Designing a minibinder for ribosomal protein L29

The target is 50S ribosomal protein L29 from Mycobacterium sp.: MTAQENALIDQSHPSALERMDESALRDLQARLRQAREKNFSLLRRQGAARVEAEGARGAAQPANERRGEKVDVIDEALARVSERLDAVRDAE

The starting design is an 86-residue minibinder: SLSEEEIREIAEILAREIEEAMRRYGFEALIRLIRRMRREIRRRFSRRVRHRLALRLTRLLFRHIGPEFSDEELKEVFDEFYDIVD

In silico complex, binder last:
Amino acid sequence: MTAQENALIDQSHPSALERMDESALRDLQARLRQAREKNFSLLRRQGAARVEAEGARGAAQPANERRGEKVDVIDEALARVSERLDAVRDAE
Amino acid sequence: SLSEEEIREIAEILAREIEEAMRRYGFEALIRLIRRMRREIRRRFSRRVRHRLALRLTRLLFRHIGPEFSDEELKEVFDEFYDIVD
């Protein structure tokens, strides 16, 4: 996890989200989506070099597994942010 | 309300259909199929379920056909799925 990614994950903790308005939550959501896409782009570059070893679709070896774990962390953060954003919208 | 297992199973079915459309008919057909799915998903599922589906679908498609996409195509596919939530 990069320092930027760690900061985004920290901002997505429930206590931090409680202080955010809709605009801040939308911005955090967009930043998390961008971080997610960056990790997919890196996986694609690594996976293309190893596709033959894993078949036509294959994920590459341990590097892709570690990148997949980062996407899991980002996805859980996105779930929290999206639920909070929905709650803020519904309260208005 | 759908369990996480049920959401996963739905995502796997939909991802297979999208993958087949891409392989048979190319990127444009994939985008049209995603747009049809988006309308049905918005009609049938809560925001929570839609969010989980979008995350699972993008991940599954990335694993199955992501290496074949350009950076621009991958972004377009992900943007279509994020619209399911919004």

The site is mostly helical. The target offers a hydrophobic patch at F40 and L43, flanked by R33, R36, E37, R44 and R45, and a stretch where V71 and L78 lie among acidic D72, D75 and D86. The binder meets it mainly with helices 3 and 4 and the loop between them.

All structures here are computed, and every binding outcome is a prediction drawn from them. Each trial modifies the current lead, the best design so far, and is compared with it.

Trial 1. What happens with E to A at position 19 in helix 1 and R to G at position 52 in helix 3? Neither original residue touches the target steadily. Result: The pair is predicted to be harmful and is dropped. No reliable binding pose emerges. Glycine may destabilize helix 3, though the two effects cannot be separated.

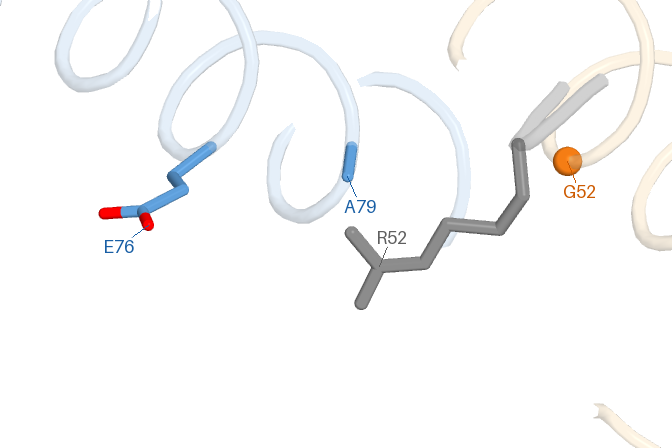
R to G at position 52 near target E76 and A79, with the old side chain gray, the new one orange and target residues blue. Only one of the repeated predictions is pictured each time, with dashes for its possible hydrogen bonds; the text goes by what most predictions agree on, which may be fewer bonds.

Trial 2. How does helix 4 take L to F at position 74 and F to M at position 78? Binder L74 grazes target F40, while binder F78 rests against target E37 and F40. Result: The replacements are predicted to be harmless, and the current lead stands. Both new residues lie against target F40, but binder R59 loses its salt bridge to target D75, perhaps offsetting any gain.

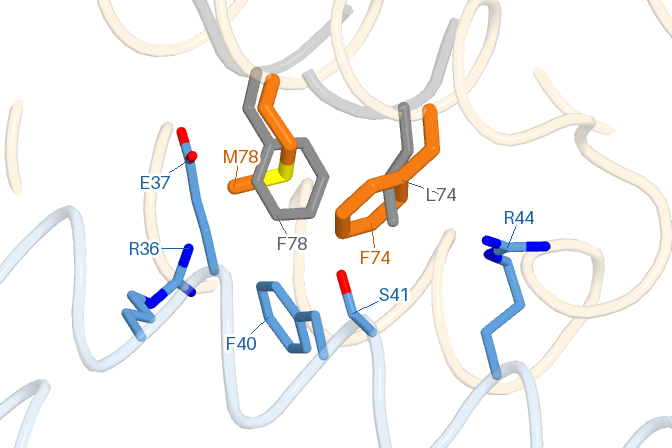
L to F at position 74 and F to M at position 78, near target E37, F40 and R44.

Trial 3. What about L to F at position 55 in helix 3, with S to T at loop position 70? Binder L55 sits against target R36 and L78, and binder S70 makes a backbone hydrogen bond to target R44. Result: This variant is predicted to bind more weakly and is set aside. Its placement is uncertain; the ring may be too bulky for leucine's space.

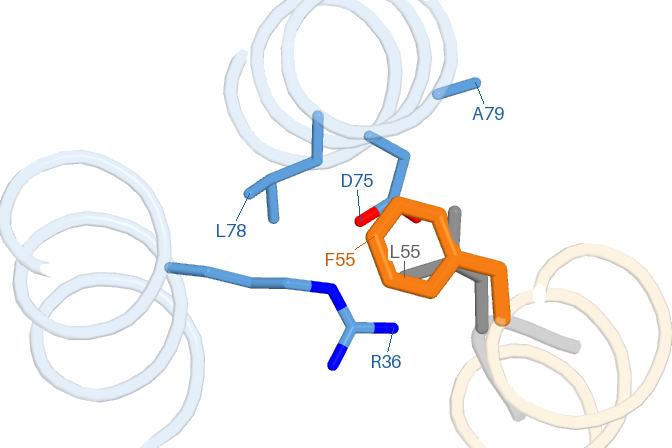
L to F at position 55, near target R36, L78 and A79.

Trial 4. What do L to I at position 74 and F to L at position 78 do? Again, the first residue only brushes target F40, and the second meets target E37 and F40. Result: The design is predicted to bind more tightly and becomes the current lead. Binder I74 contacts target F40 and R44, binder L78 keeps its predecessor's partners, and binder K75 reaches target E37. Branched aliphatic side chains may fit better here, despite some contacts lost in helix 3.

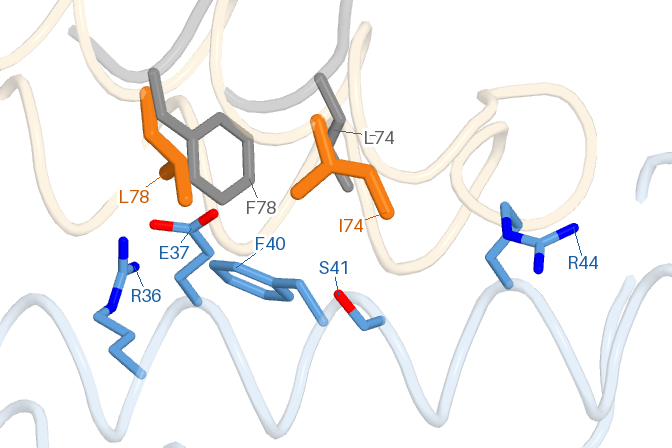
L to I at position 74 and F to L at position 78, near target E37, F40 and R44.

Trial 5. Does R to M at position 63 in helix 3 matter? The arginine has no consistent target partner. Result: It is predicted to be harmless, without benefit, and is not kept. Binder M63 meets target N64 and binder T58 meets target F40, apparently to little effect.

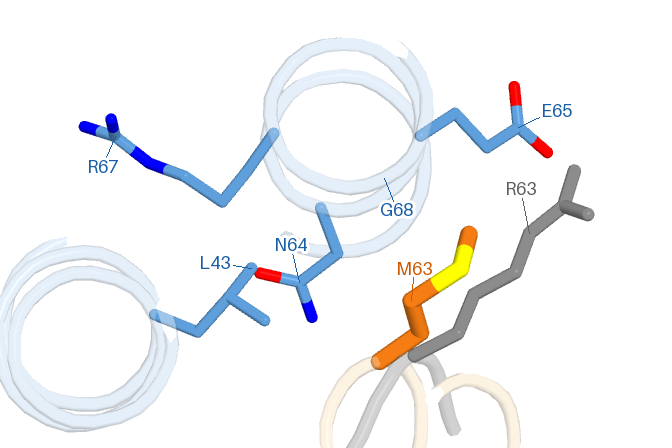
R to M at position 63, near target L43, N64 and G68.

Trial 6. What follows from H to I at position 64 in helix 3? This histidine also lacks a steady target contact. Result: The replacement is predicted to be harmful, so the current lead stays. The complex cannot be modelled with confidence, and contacts offer no explanation.

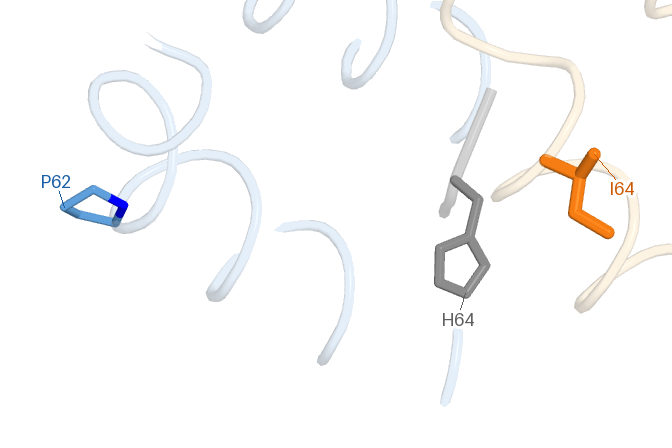
H to I at position 64, near target P62.

Trial 7. How does L to D at position 60 combine with R to M at position 63? Neither helix 3 residue engages the target consistently. Result: The pair is predicted to be helpful and is carried forward. Binder M63 lies against target L43, N64 and G68, while binder D60 finds no steady partner. Since methionine alone is neutral, aspartate appears to make the difference, perhaps by changing how the helix sits.

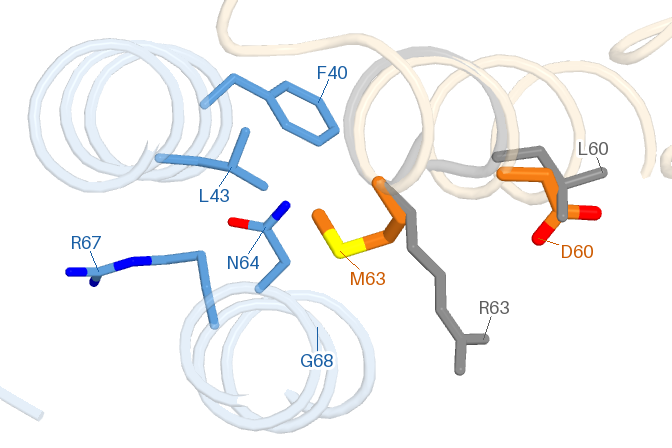
L to D at position 60 and R to M at position 63, near target L43, N64 and G68.

Trial 8. What about R to Y at position 59 in helix 3 and F to D at loop position 69? Binder R59 lies along target G68 and V71 and forms a salt bridge with target D72; binder F69 makes a backbone hydrogen bond to target R44. Result: The variant is predicted to bind far more weakly and is discarded. No dependable pose is found. Losing the positive charge opposite target D72 is a plausible cause, though the loop replacement may contribute.

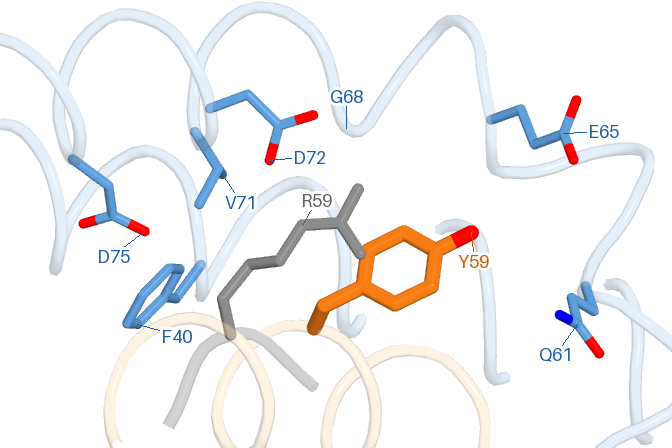
R to Y at position 59, near target G68, V71 and D72.

Trial 9. What does R to K at position 59 do alone? The arginine contacts target G68, V71 and D72. Result: Predicted binding is about the same, and the current lead remains. Lysine keeps all three partners and the salt bridge, suggesting that either long, positive side chain serves.

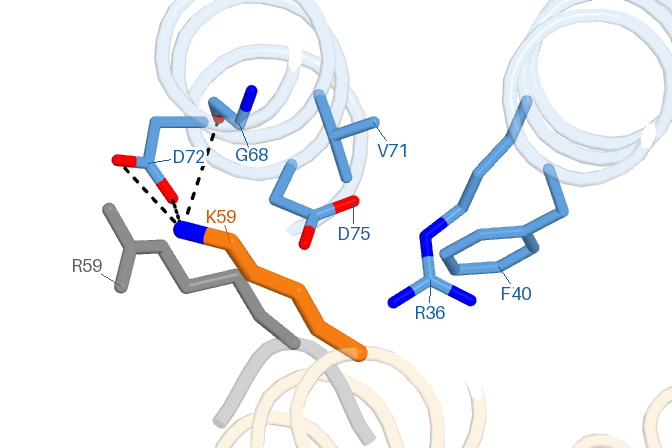
R to K at position 59, near target G68, V71 and D72.

Trial 10. How does helix 3 take R to K at position 48 and E to L at position 68? Binder R48 touches target E83; binder E68 has no regular partner. Result: The pair is predicted to be harmless but is not adopted. Binder K48 forms a salt bridge with target E83 and binder L68 stays unengaged, so conserving the charge at position 48 probably changes little.

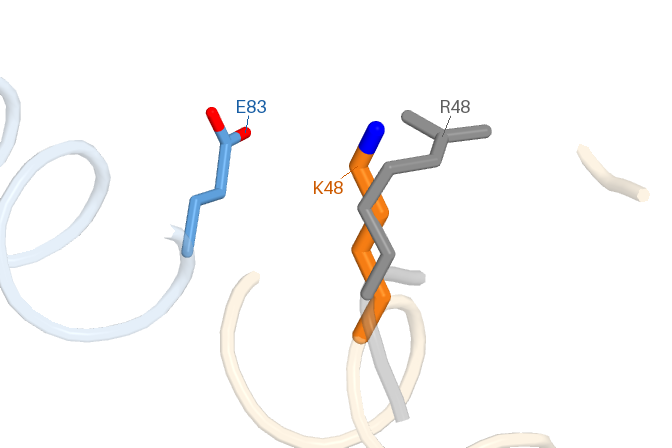
R to K at position 48, near target E83.

Trial 11. What happens with F to L at position 62 in helix 3? The ring rests against target F40. Result: This replacement is predicted to be helpful and joins the current lead. Leucine still contacts target F40, and binder D86 regains a salt bridge to target R33 that disappears in trial 7. The smaller side chain may let the surfaces settle together better.

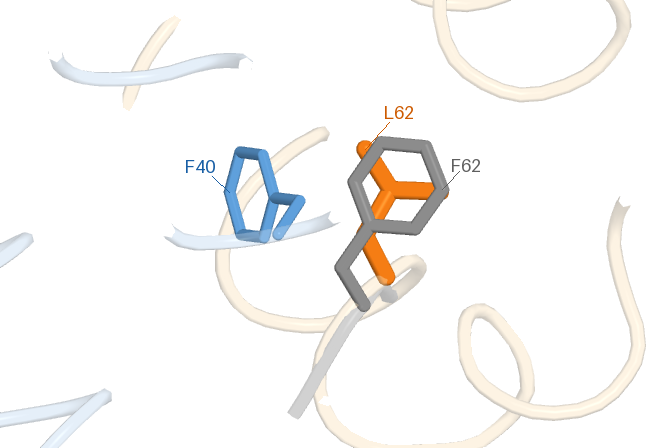
F to L at position 62, near target F40.

Trial 12. What comes of R to E at position 39 in helix 2, with R to K at position 59? Binder R39 has no steady target contact; binder R59 meets target G68, V71 and D72. Result: The design is predicted to bind more weakly and is dropped. Lysine keeps the salt bridge, and binder E39 gains no partner. Given trial 9, the charge reversal is the likelier cause, presumably acting indirectly.

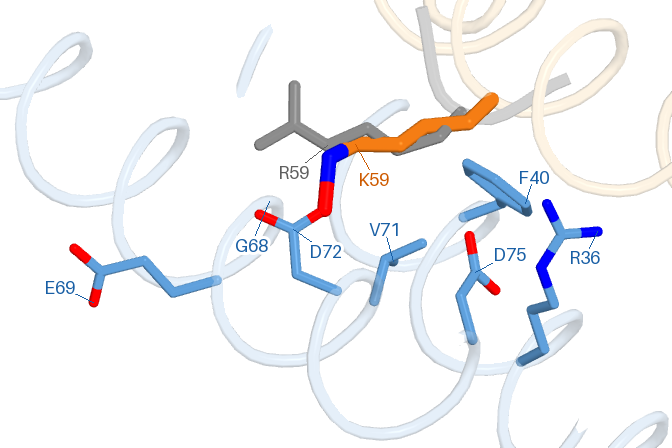
R to K at position 59, near target V71, D72 and D75.

Trial 13. What do H to Y at position 51 and L to M at position 62 do in helix 3? Binder H51 touches target S82 and hydrogen-bonds to target D86; binder L62 meets target F40. Result: They are predicted to be very harmful and are not kept. Binder Y51 contacts target L78 and S82 without that hydrogen bond, binder M62 stays on target F40, and binder L55 loses packing with target R36 and A79. The larger ring may displace the helix, though methionine could share the blame.

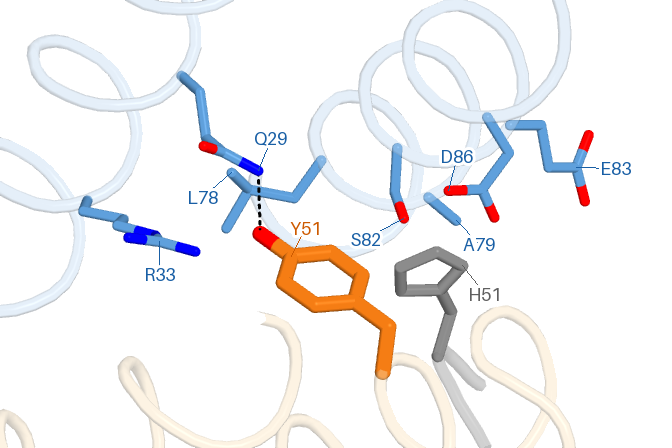
H to Y at position 51, near target L78, S82 and D86.

Trial 14. How does T to S at position 58 in helix 3 combine with R to K at position 59? Binder T58 hydrogen-bonds to target R36, and binder R59 still meets target G68, V71 and D72. Result: This design is predicted to bind more tightly and becomes the current lead. The hydrogen bond and salt bridge survive, and binder K59 and M63 both reach target F40. Removing threonine's methyl group may make room, but serine is never tested alone.

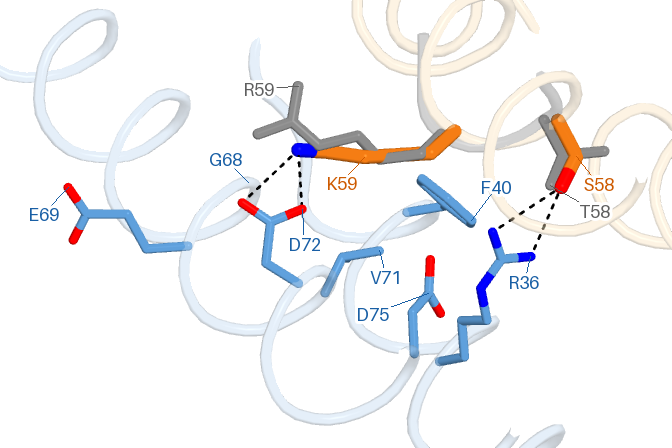
T to S at position 58 and R to K at position 59, near target R36, F40 and D72.

Trial 15. What about G to A at position 66 and P to G at position 67, near the end of helix 3? Binder G66 has no steady partner, while binder P67 lies against target L43, R44 and R45. Result: The pair is predicted to be harmful, leaving the current lead in place. Both new residues only skim the target. Proline's packing and rigidity are probably missed, despite new hydrogen bonds nearby.

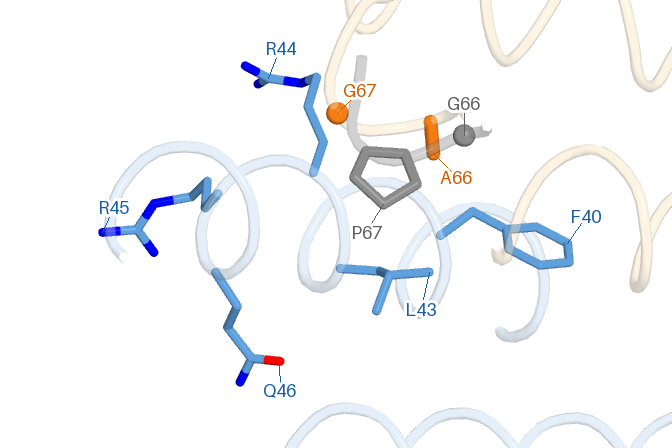
G to A at position 66 and P to G at position 67, near target L43, R44 and R45.

Trial 16. What follows from E to R at position 4 in helix 1 and F to L at loop position 69? Neither residue touches the target steadily in the current lead. Result: The replacements are predicted to be helpful, and both are kept. Binder R4 forms a salt bridge with target E76, and binder L69 brushes target R45. Better charge matching is a plausible reason, although neither replacement is isolated.

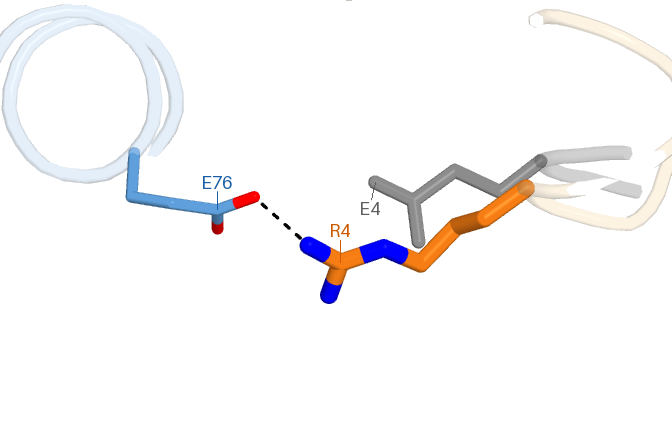
E to R at position 4, near target E76.

The best design comes from trial 16 and also carries the replacements of trials 4, 7, 11 and 14. Its interface is modelled with confidence, and it is predicted to bind far more tightly than the start: SLSREEIREIAEILAREIEEAMRRYGFEALIRLIRRMRREIRRRFSRRVRHRLALRLSKDLLMHIGPELSDEEIKEVLDEFYDIVD

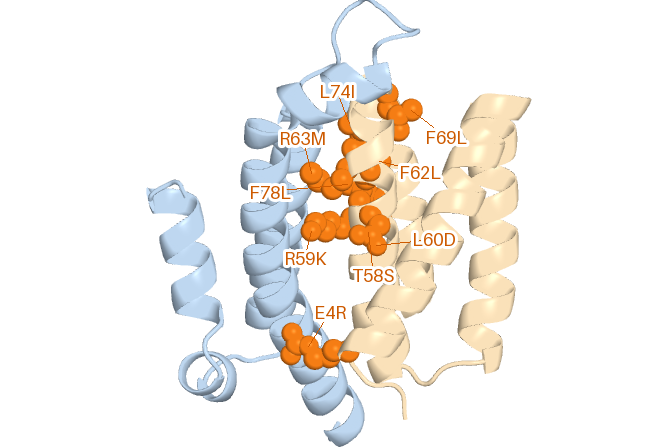
The final complex, with the target pale blue, the binder pale orange and side chains that differ from the start as orange spheres.

What does this target want? Around target F40 and L43, the predictions favor nonaromatic hydrophobic side chains: binder L62, M63, P67, I74 and L78. Along the acidic stretch they favor positive charge, with binder K59 facing target D72, binder R4 and R52 facing target E76, and binder R48 and R47 facing target E83 and D86. They also favor leucine at binder position 55 against target L78, histidine at 51 to hydrogen-bond with target D86, a small hydroxyl side chain at 58 for target R36 and, indirectly, aspartate at 60.

The predictions argue against larger aromatic residues at binder positions 51, 55 and 59, and glycine at 52 or 67, though each warning rests on paired replacements. Positions without steady target contacts also deserve care, as isoleucine at binder position 64 shows.